# Shaping an antibody against archaeal Rpo6

Our target is the archaeal DNA-directed RNA polymerase subunit Rpo6: MKIGPPWLTRFERARIIGIRALQISLGAPVLIQVSEELSDPITIAEKELELGLLPIIVVRWTPEGKIQEIPIKYLKLRPQL

Our starting binder is an antibody Fv: VH: QVQLVQSGAEVKKPGSSVKVSCKASGGTFSNLAISWVRQAPGQGLEWMGWIIPSVGTTNYAQKFQGRVIITADESSNTAYMELNSLKSEDTAVYYCAKDFYSLEGPSEIIGPGLFGIWGQGTMVTVSS VL: DIVLTQTPLSLPVSLGDQASISCRSSQSLLLDPDNTALHWYLQKPGQSPKLLIYKASNRFSGVPDRFSGSGSGTDFTLKISRVEAEDLGVYFCSQSFNLFTVTFGAGTKLELK

The two are predicted to dock like this:
């Protein structure tokens, strides 16, 4: 059973990045090596997501009552550009 | 509807290991995390770690890092917690717990740590 | 680590009383406007903990409406409008703000006078 695209939607991605950046800004452990050039919480969160390191599950559902629980590891980042 | 049924009580000697099982009944684990939480007699709750069974990803509380191993077998709907090098202060009831979520919109973002269903607990006694 | 401080540690009541239990966090638990990572559990004597309130104010399925949760940021309150015998036990708050760790308050024992 498959709900939505095989990648994170723009809204899912924005919410994940926002929440993770907030955690980092309040002192949560980071999952990548940081440097003076890479210390911004939003940028760190984007890198963690890009590297597939976040233990997050996306739950999608339809009004018909279909539900899918998807570890974000299994969702591609949207091909961009 | 899903129930978590744990293995029976155990009595262990210091220096040994224990492996507690947690089986989902009436459904499956799904893709959500399973956590282990312990409670020493007369004490509060202490989180030990979690596993996401479908992926195999684990995370352990720093206090237990190096002594705890959490695993899962999706084919049998069973998670396991193994605690090594037991000491008398490891005497406790060990609980497994499955994450819960509520749907507020068409998509939700879930991290571990909201325990909706708990197993009945497994008493582990470590005596010298 | 995020520390949760519960007060009081023991709360003697008579049946029918209103009860109020506090949980204070060492940091804000607000992830977004509708998502505060503070949860309440009840452990009745001889039983496993059970979820009562999630995300500060939402009652779990089957929890009577005499239980209510409130608060945001760092200060949270669980209220019981009329204590019944089945409400006796130990109440724990917990946080799931960070992806990797969970912590609990020390617990508040609700007991008869």
């Amino acid at each position: 059973m498959k709900i939505g695209p095989p990648w994170l939607t723009r809204f899912e991605r924005a919410r994940i990045i926002g929440i993770r950046a907030l955690q980092i800004s309040l002192g949560a452990p980071v999952l990548i090596q940081v440097s003076e050039e890479l210390s911004d919480p939003i940028t760190i969160a984007e890198k963690e997501l890009e590297l597939g390191l976040l233990p997050i599950i996306v739950v999608r559902w339809t009004p018909e009552g279909k539900i899918q629980e998807i570890p974000i590891k299994y969702l591609k980042l949207r091909p961009q550009l | 509807q899903v129930q978590l049924v744990q293995s029976g009580a155990e009595v262990k000697k210091p220096g040994s290991s224990v492996k507690v099982s947690c089986k989902a009944s009436g459904g499956t684990f799904s893709n959500l995390a399973i956590s282990w939480v312990r409670q020493a007699p007369g004490q509060g709750l202490e989180w030990m770690g979690w596993i996401i069974p479908s992926v195999g990803t684990t995370n352990y509380a720093q206090k237990f890092q190096g002594r705890v191993i959490i695993t899962a077998d999706e084919s049998s709907n069973t998670a396991y917690m193994e605690l090594n090098s037991l000491k008398s202060e490891d005497t406790a009831v060990y609980y497994c717990a499955k994450d819960f979520y509520s749907l507020e919109g068409p998509s939700e973002i879930i991290g571990p740590g909201l325990f909706g269903i708990w197993g009945q607990g497994t008493m582990v006694t470590v005596s010298s | 680590d995020i520390v949760l401080t519960q007060t009081p540690l023991s709360l003697p009541v008579s049946l029918g009383d209103q009860a109020s239990i506090s949980c204070r966090s060492s940091q804000s638990l607000l992830l977004d406007p509708d998502n505060t990572a503070l949860h309440w559990y009840l452990q009745k004597p001889g039983q496993s903990p059970k979820l009562l309130i999630y995300k500060a104010s939402n009652r779990f399925s089957g929890v009577p409406d005499r239980f209510s949760g409130s608060g945001s940021g760092t200060d949270f309150t669980l209220k019981i409008s009329r204590v019944e015998a089945e409400d006796l036990g130990v109440y724990f708050c917990s946080q799931s703000f960070n992806l990797f760790t969970v912590t609990f308050g020390a617990g508040t024992k609700l007991e008869l006078k």

Antibody residues carry H: for the heavy chain or L: for the light chain, and target residues have no prefix. Numbering is sequential along each chain.

Let's look at the site. CDR-H3 pairs its backbone with a target strand running from I57 to W61. CDR-H1 and CDR-H2 reach the stretch from E69 to Y74, while the light chain meets a helix bearing R15, Q23 and L26.

Every structure and every effect on binding here is a computed estimate, with no experimental test behind it. We compare each variant with the baseline, the best design so far.

## 1. L:N98→M

We begin in CDR-L3, where L:N98 grazes Q23 and A28. With methionine, predicted affinity is essentially unchanged, and we keep the starting design. The longer side chain rests on A28, apparently adding little.

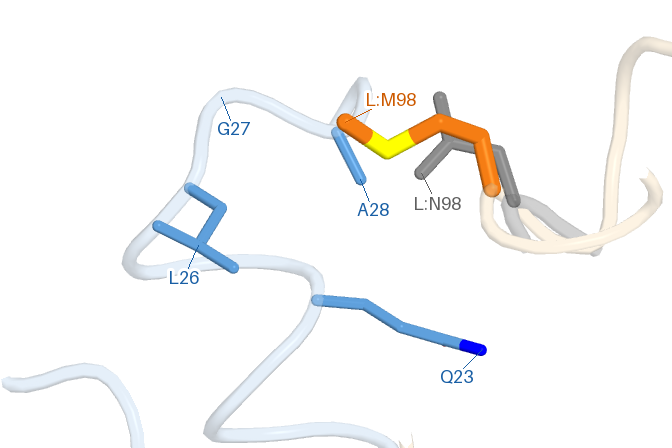
L:N98→M near Q23 and A28, with the old side chain gray, the new one orange and target residues blue. In every panel, a dashed line is a polar contact in that particular model; some don't hold up in repeat predictions, and the text doesn't count them.

## 2. H:P112→F and L:F97→W

H:P112 in CDR-H3 skims P55. L:F97 in CDR-L3 lies across L22, Q23 and L26, its backbone hydrogen-bonded to Q23. This variant scores far below the baseline. It cannot be placed reliably on the target, so crowding by the larger rings is only a guess.

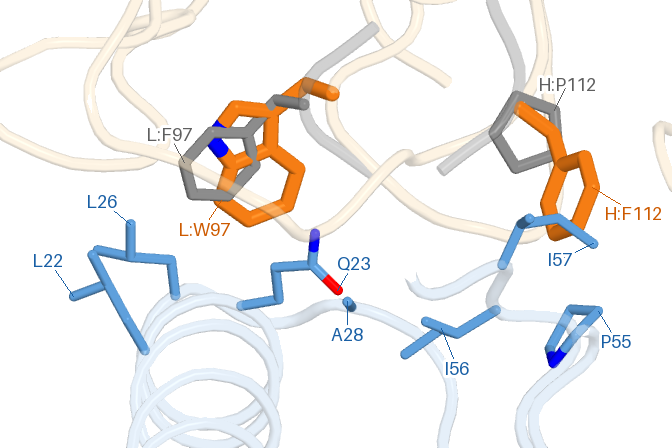
L:F97→W and H:P112→F, with L22, Q23, L26 and P55.

## 3. H:S54→N and H:Y101→N

In CDR-H2, the H:S54 backbone hydrogen-bonds to Y74. In CDR-H3, H:Y101 contacts V59 and hydrogen-bonds to E69. Predicted affinity is lower. Both bonds disappear, though H:N101 still meets V59. Asparagine is probably too short to reach E69, but either mutation could be responsible.

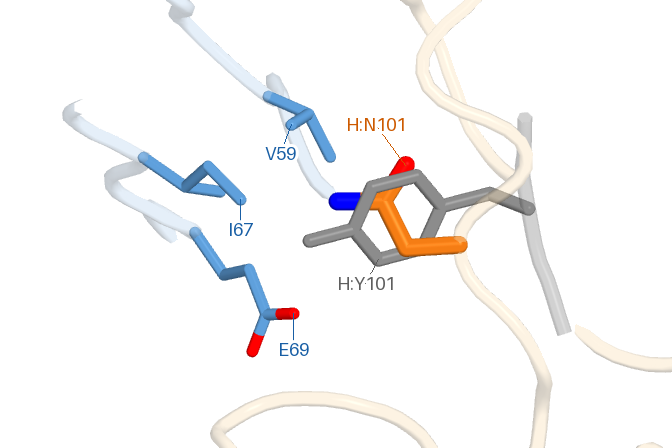
H:Y101→N beside V59, I67 and E69.

## 4. H:G111→L

This CDR-H3 glycine only brushes P55. With leucine, the modelled interface improves, giving us a new baseline. H:L111 reaches I19 on the helix, while H:L103 and H:I110 gain contact with V59. The likely benefit is covering hydrophobic surface that glycine leaves open.

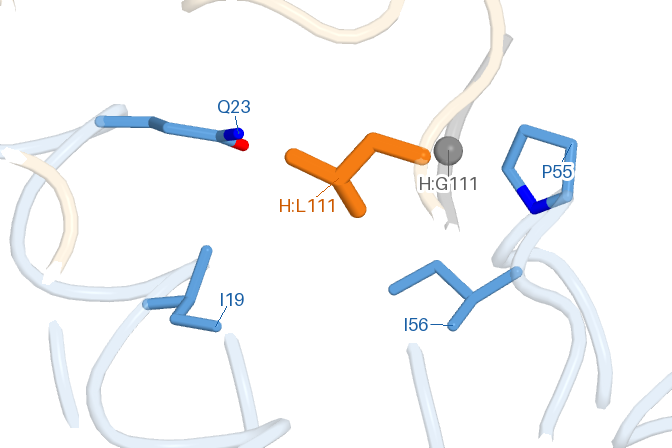
H:G111→L among I19, Q23, P55 and I56.

## 5. H:L103→K, H:P106→E and H:I110→Y

All three sit in CDR-H3. H:L103 touches V59, W61 and I67, and H:P106 pairs backbones with W61. H:I110 pairs with I57 and also touches V59. The modelled interface deteriorates sharply.

Lysine retains only W61, glutamate loses the pairing, and tyrosine holds I57 alone. The H:Y101 bond to E69 goes too, suggesting that the loop sits less well along the strand.

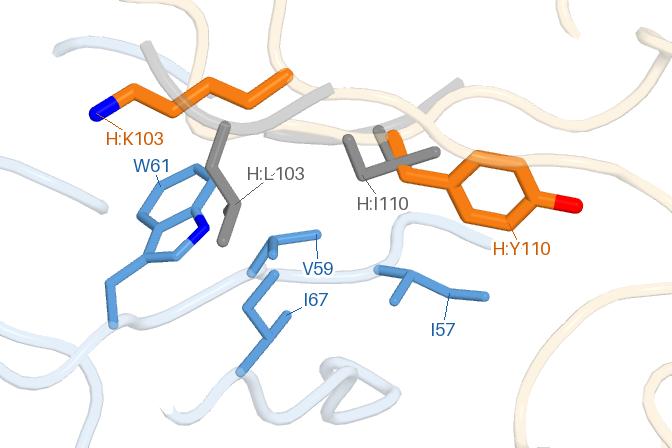
H:I110→Y and H:L103→K against I57, V59, W61 and I67.

## 6. H:S107→A, H:L111→P and L:L31→N

H:S107 in CDR-H3 hydrogen-bonds to E12, H:L111 covers I19, and L:L31 in CDR-L1 lightly meets the same helix. Predicted affinity is much lower. Alanine has no hydroxyl for E12, and proline lets go of I19. L:N31 now contacts I19, but a polar amide is probably a poor substitute.

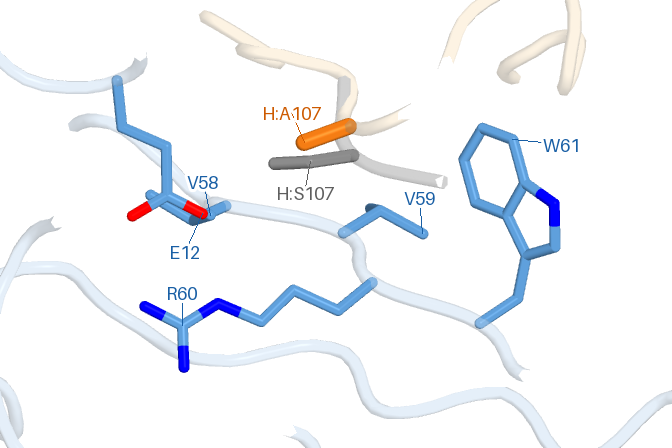
H:S107→A with E12, V59 and W61.

## 7. H:A33→T, H:E108→K and L:F97→Y

H:A33 in CDR-H1 grazes I57. H:E108 in CDR-H3 forms a salt bridge with R15 and pairs backbones with V59, while L:F97 spans L22, Q23 and L26. The combination scores far below the baseline.

Lysine keeps the pairing, but the bridge and neighboring bonds to E12 and W61 vanish. Threonine makes no lasting contact, and tyrosine holds only Q23. Repulsion between lysine and R15 plausibly contributes.

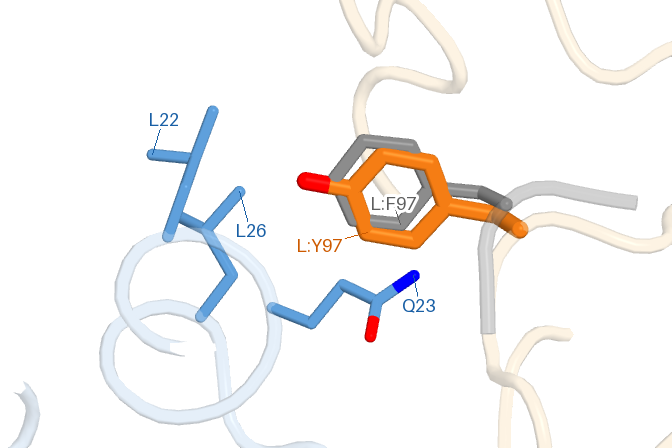
L:F97→Y beside L22, Q23 and L26.

## 8. H:L32→F, H:Y101→F and H:L111→F

H:L32 in CDR-H1 rests on I57, H:Y101 engages V59 and E69, and H:L111 meets I19. With three phenylalanines, the modelled interface deteriorates badly. H:F32 and H:F111 each touch more of the target, yet H:F101 cannot bond to E69, and H:S107 loses its bond to E12. Broader contact apparently fails to repay those losses.

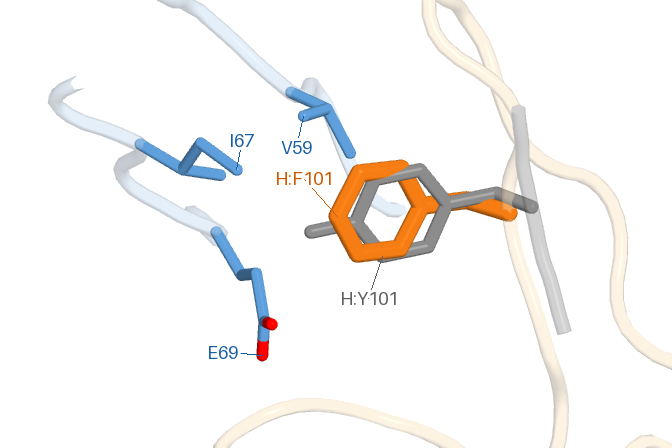
H:Y101→F near V59, I67 and E69.

## 9. H:V55→T, H:E108→T and L:D34→G

H:V55 in CDR-H2 nestles against P71, K73 and Y74. H:E108 bridges to R15, and L:D34 in CDR-L1 has no consistent partner. Predicted affinity is higher, and all three mutations join the baseline.

H:T55 keeps valine's contacts, and H:T108 keeps the V59 backbone pairing without the salt bridge. L:L31 and L:D32 settle onto I19. Threonine may suit the strand-like backbone, and glycine may let CDR-L1 adjust, but we cannot separate their effects.

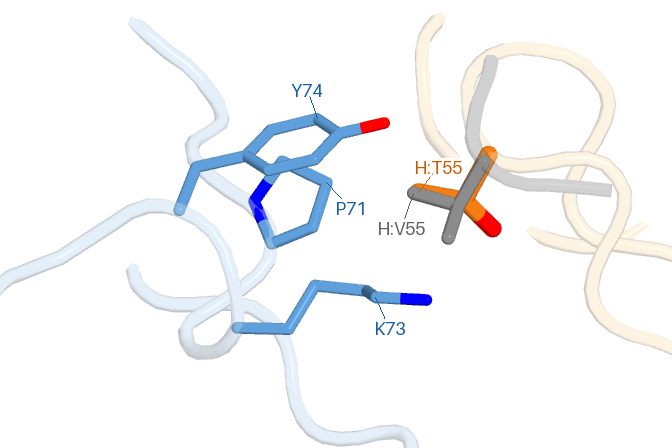
H:V55→T against P71, K73 and Y74.

## 10. H:L32→V, H:I52→F and H:T55→K

H:L32 touches I57 and E69, H:I52 in CDR-H2 touches P55, and H:T55 meets P71, K73 and Y74. This variant scores below the baseline. Phenylalanine adds I57, but valine loses E69 and lysine keeps only Y74. A long, positive side chain may fit poorly beside K73.

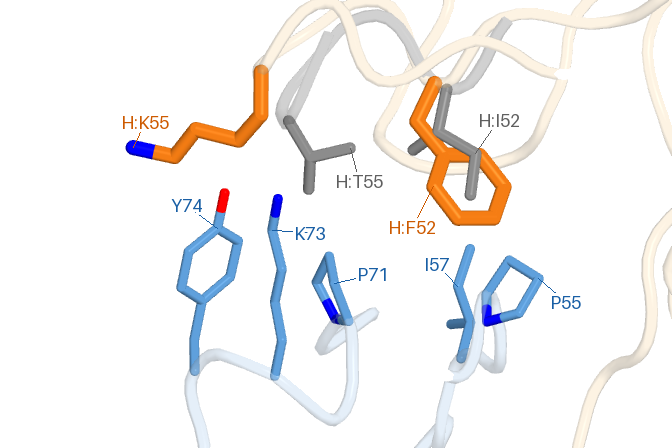
H:T55→K and H:I52→F, with P55, I57, P71, K73 and Y74.

## 11. L:N35→T and L:F97→Y

L:N35 in CDR-L1 brushes R15 and I19, and L:F97 covers L22, Q23 and L26. Here predicted affinity is lower. Threonine slips away from I19 and tyrosine from L22, so thinner coverage of the helix may be the cause.

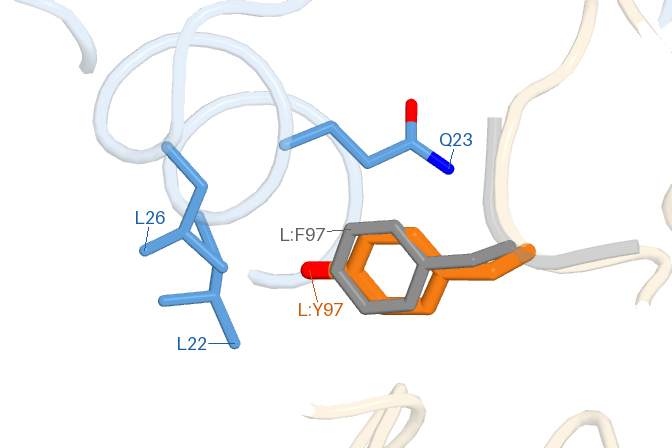
L:F97→Y facing L22, Q23 and L26.

## 12. H:L103→P, H:L114→R and L:L31→Y

H:L103 leans on W61 and L:L31 on I19, while H:L114 in CDR-H3 has no stable target contact. The modelled interface deteriorates greatly. The replacements keep the same partners, and although L:F97 loses L22, the contacts explain little. Proline or arginine might disturb the shape of CDR-H3.

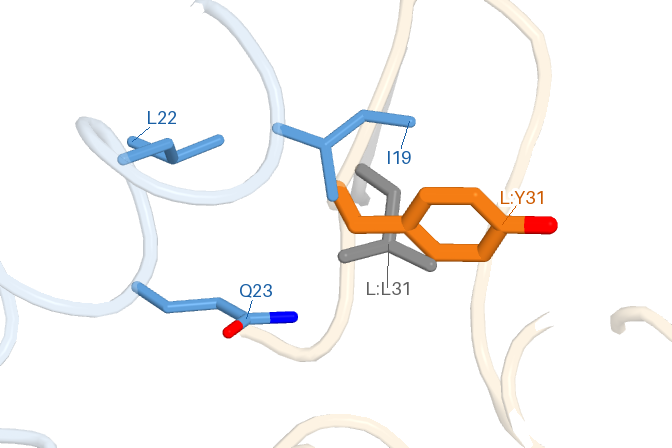
L:L31→Y near I19, L22 and Q23.

## 13. H:L32→G

This leucine lies against I57 and E69. With glycine, predicted affinity is far lower. The backbone hydrogen-bonds to E69, but the side-chain packing is gone. Because this mutation stands alone, we have good reason to infer that leucine's bulk matters here.

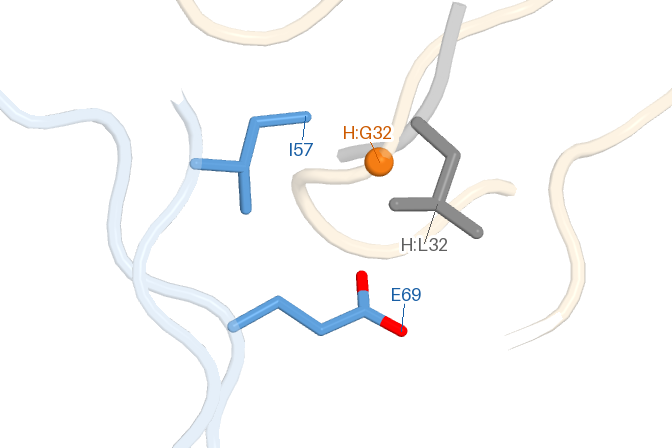
H:L32→G beside I57 and E69.

## 14. L:F100→L

L:F100 in CDR-L3 contacts the target's R20 and L31. The variant scores about level with the baseline and is not adopted. Leucine touches P29 and L31 while L:L99 picks up R20, so the loop seems able to redistribute its contacts.

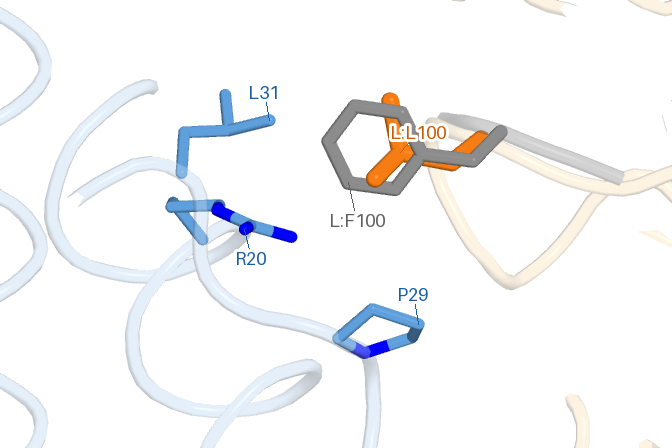
L:F100→L with the target's R20, P29 and L31.

## 15. L:F97→Y

Now we see this mutation alone, at the ring covering L22, Q23 and L26. Predicted affinity hardly moves, and phenylalanine stays. Tyrosine keeps Q23 and L26 but loses L22. That suggests the drop in variant 11 comes from L:N35→T, alone or in combination.

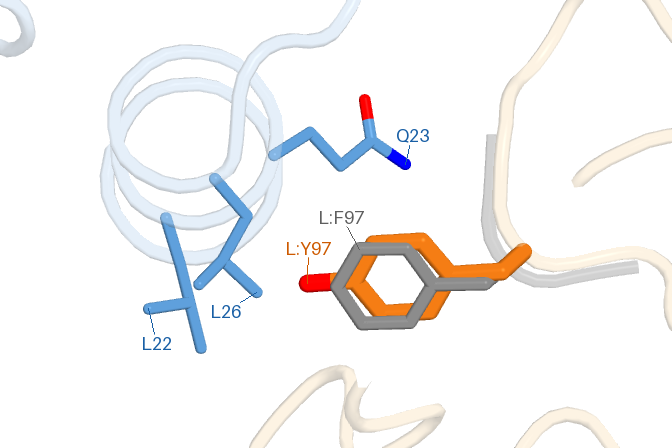
L:F97→Y alongside L22, Q23 and L26.

## 16. H:G105→R and H:I110→S

In CDR-H3, the H:G105 backbone bonds to W61. H:I110 pairs with I57, its side chain touching I57 and V59. This variant scores above the baseline and replaces it.

Arginine lies against W61, and the H:E104 backbone takes over the hydrogen bond. Serine preserves the I57 pairing, while H:T108 covers V59. A favorable arginine–tryptophan interaction is plausible, though neither mutation is tested alone.

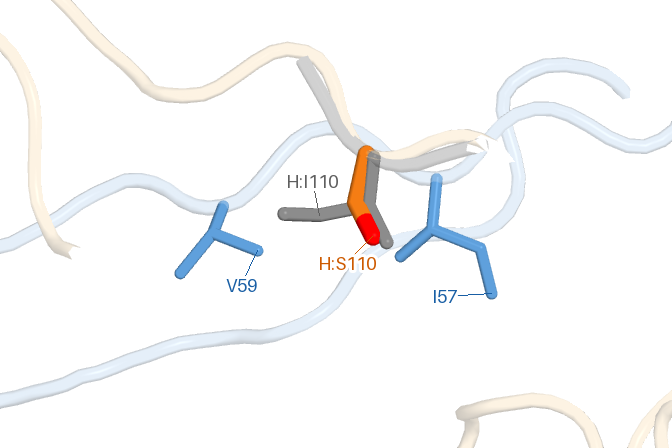
H:I110→S next to I57 and V59.

## 17. H:L103→G, H:S110→K and H:L111→E

H:L103 touches W61, H:S110 pairs with I57, and H:L111 now only grazes I19 and Q23. The modelled interface deteriorates severely. Glycine loses W61, lysine keeps just the backbone pairing, and glutamate brings charge near hydrophobic I19. Bonds from H:N31 and H:Y101 to E69 also break, so the disturbance seems to spread.

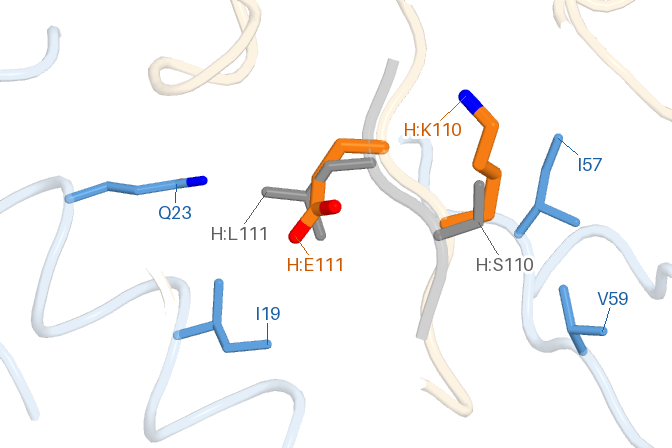
H:S110→K and H:L111→E, with I19, Q23, I57 and V59.

## 18. H:L103→P and H:S110→I

Again we start with H:L103 on W61 and H:S110 on I57. Predicted affinity is much lower. Isoleucine regains V59, but proline leaves W61, and H:Y101 loses E69. Since earlier baselines accommodate isoleucine, the backbone-restricting proline is the likelier cause.

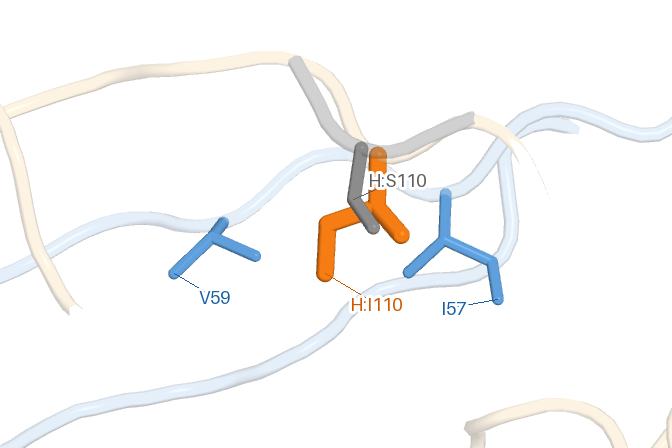
H:S110→I against I57 and V59.

## The resulting design and its lessons

The best design is variant 16: VH: QVQLVQSGAEVKKPGSSVKVSCKASGGTFSNLAISWVRQAPGQGLEWMGWIIPSTGTTNYAQKFQGRVIITADESSNTAYMELNSLKSEDTAVYYCAKDFYSLERPSTISLPGLFGIWGQGTMVTVSS VL: DIVLTQTPLSLPVSLGDQASISCRSSQSLLLDPGNTALHWYLQKPGQSPKLLIYKASNRFSGVPDRFSGSGSGTDFTLKISRVEAEDLGVYFCSQSFNLFTVTFGAGTKLELK

It carries H:V55→T, H:G105→R, H:E108→T, H:I110→S, H:G111→L and L:D34→G. Its predicted affinity is far higher than the starting design's, and its interface is modelled with confidence.

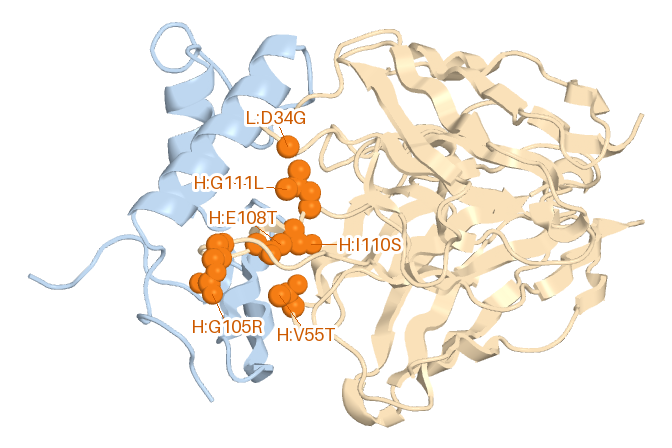
The final complex, with the target pale blue, the binder pale orange and the mutated side chains as orange spheres.

So what does this target want? The predictions favor a CDR-H3 that pairs backbones with I57 and V59, for which small polar residues at H:110 and H:108 suffice. Around that pairing they favor leucine: at H:32 against I57, at H:111 near I19 and, on evidence from combined mutations only, at H:103 beside W61, which H:R105 also covers.

The favored polar contacts are H:N31 and H:Y101 to E69, H:S107 to E12, and the acidic H:E104 and L:D32 to R15. A compact side chain suits H:55, phenylalanine or tyrosine suits L:97, and phenylalanine or leucine suits L:100.

The predictions argue against stripping the side chain from H:32. More tentatively, they disfavor proline at H:103 or H:111, lysine facing R15 or K73, and several larger rings at once. Above all, they favor keeping the H:Y101 hydrogen bond to E69, since every variant that loses it scores below its baseline.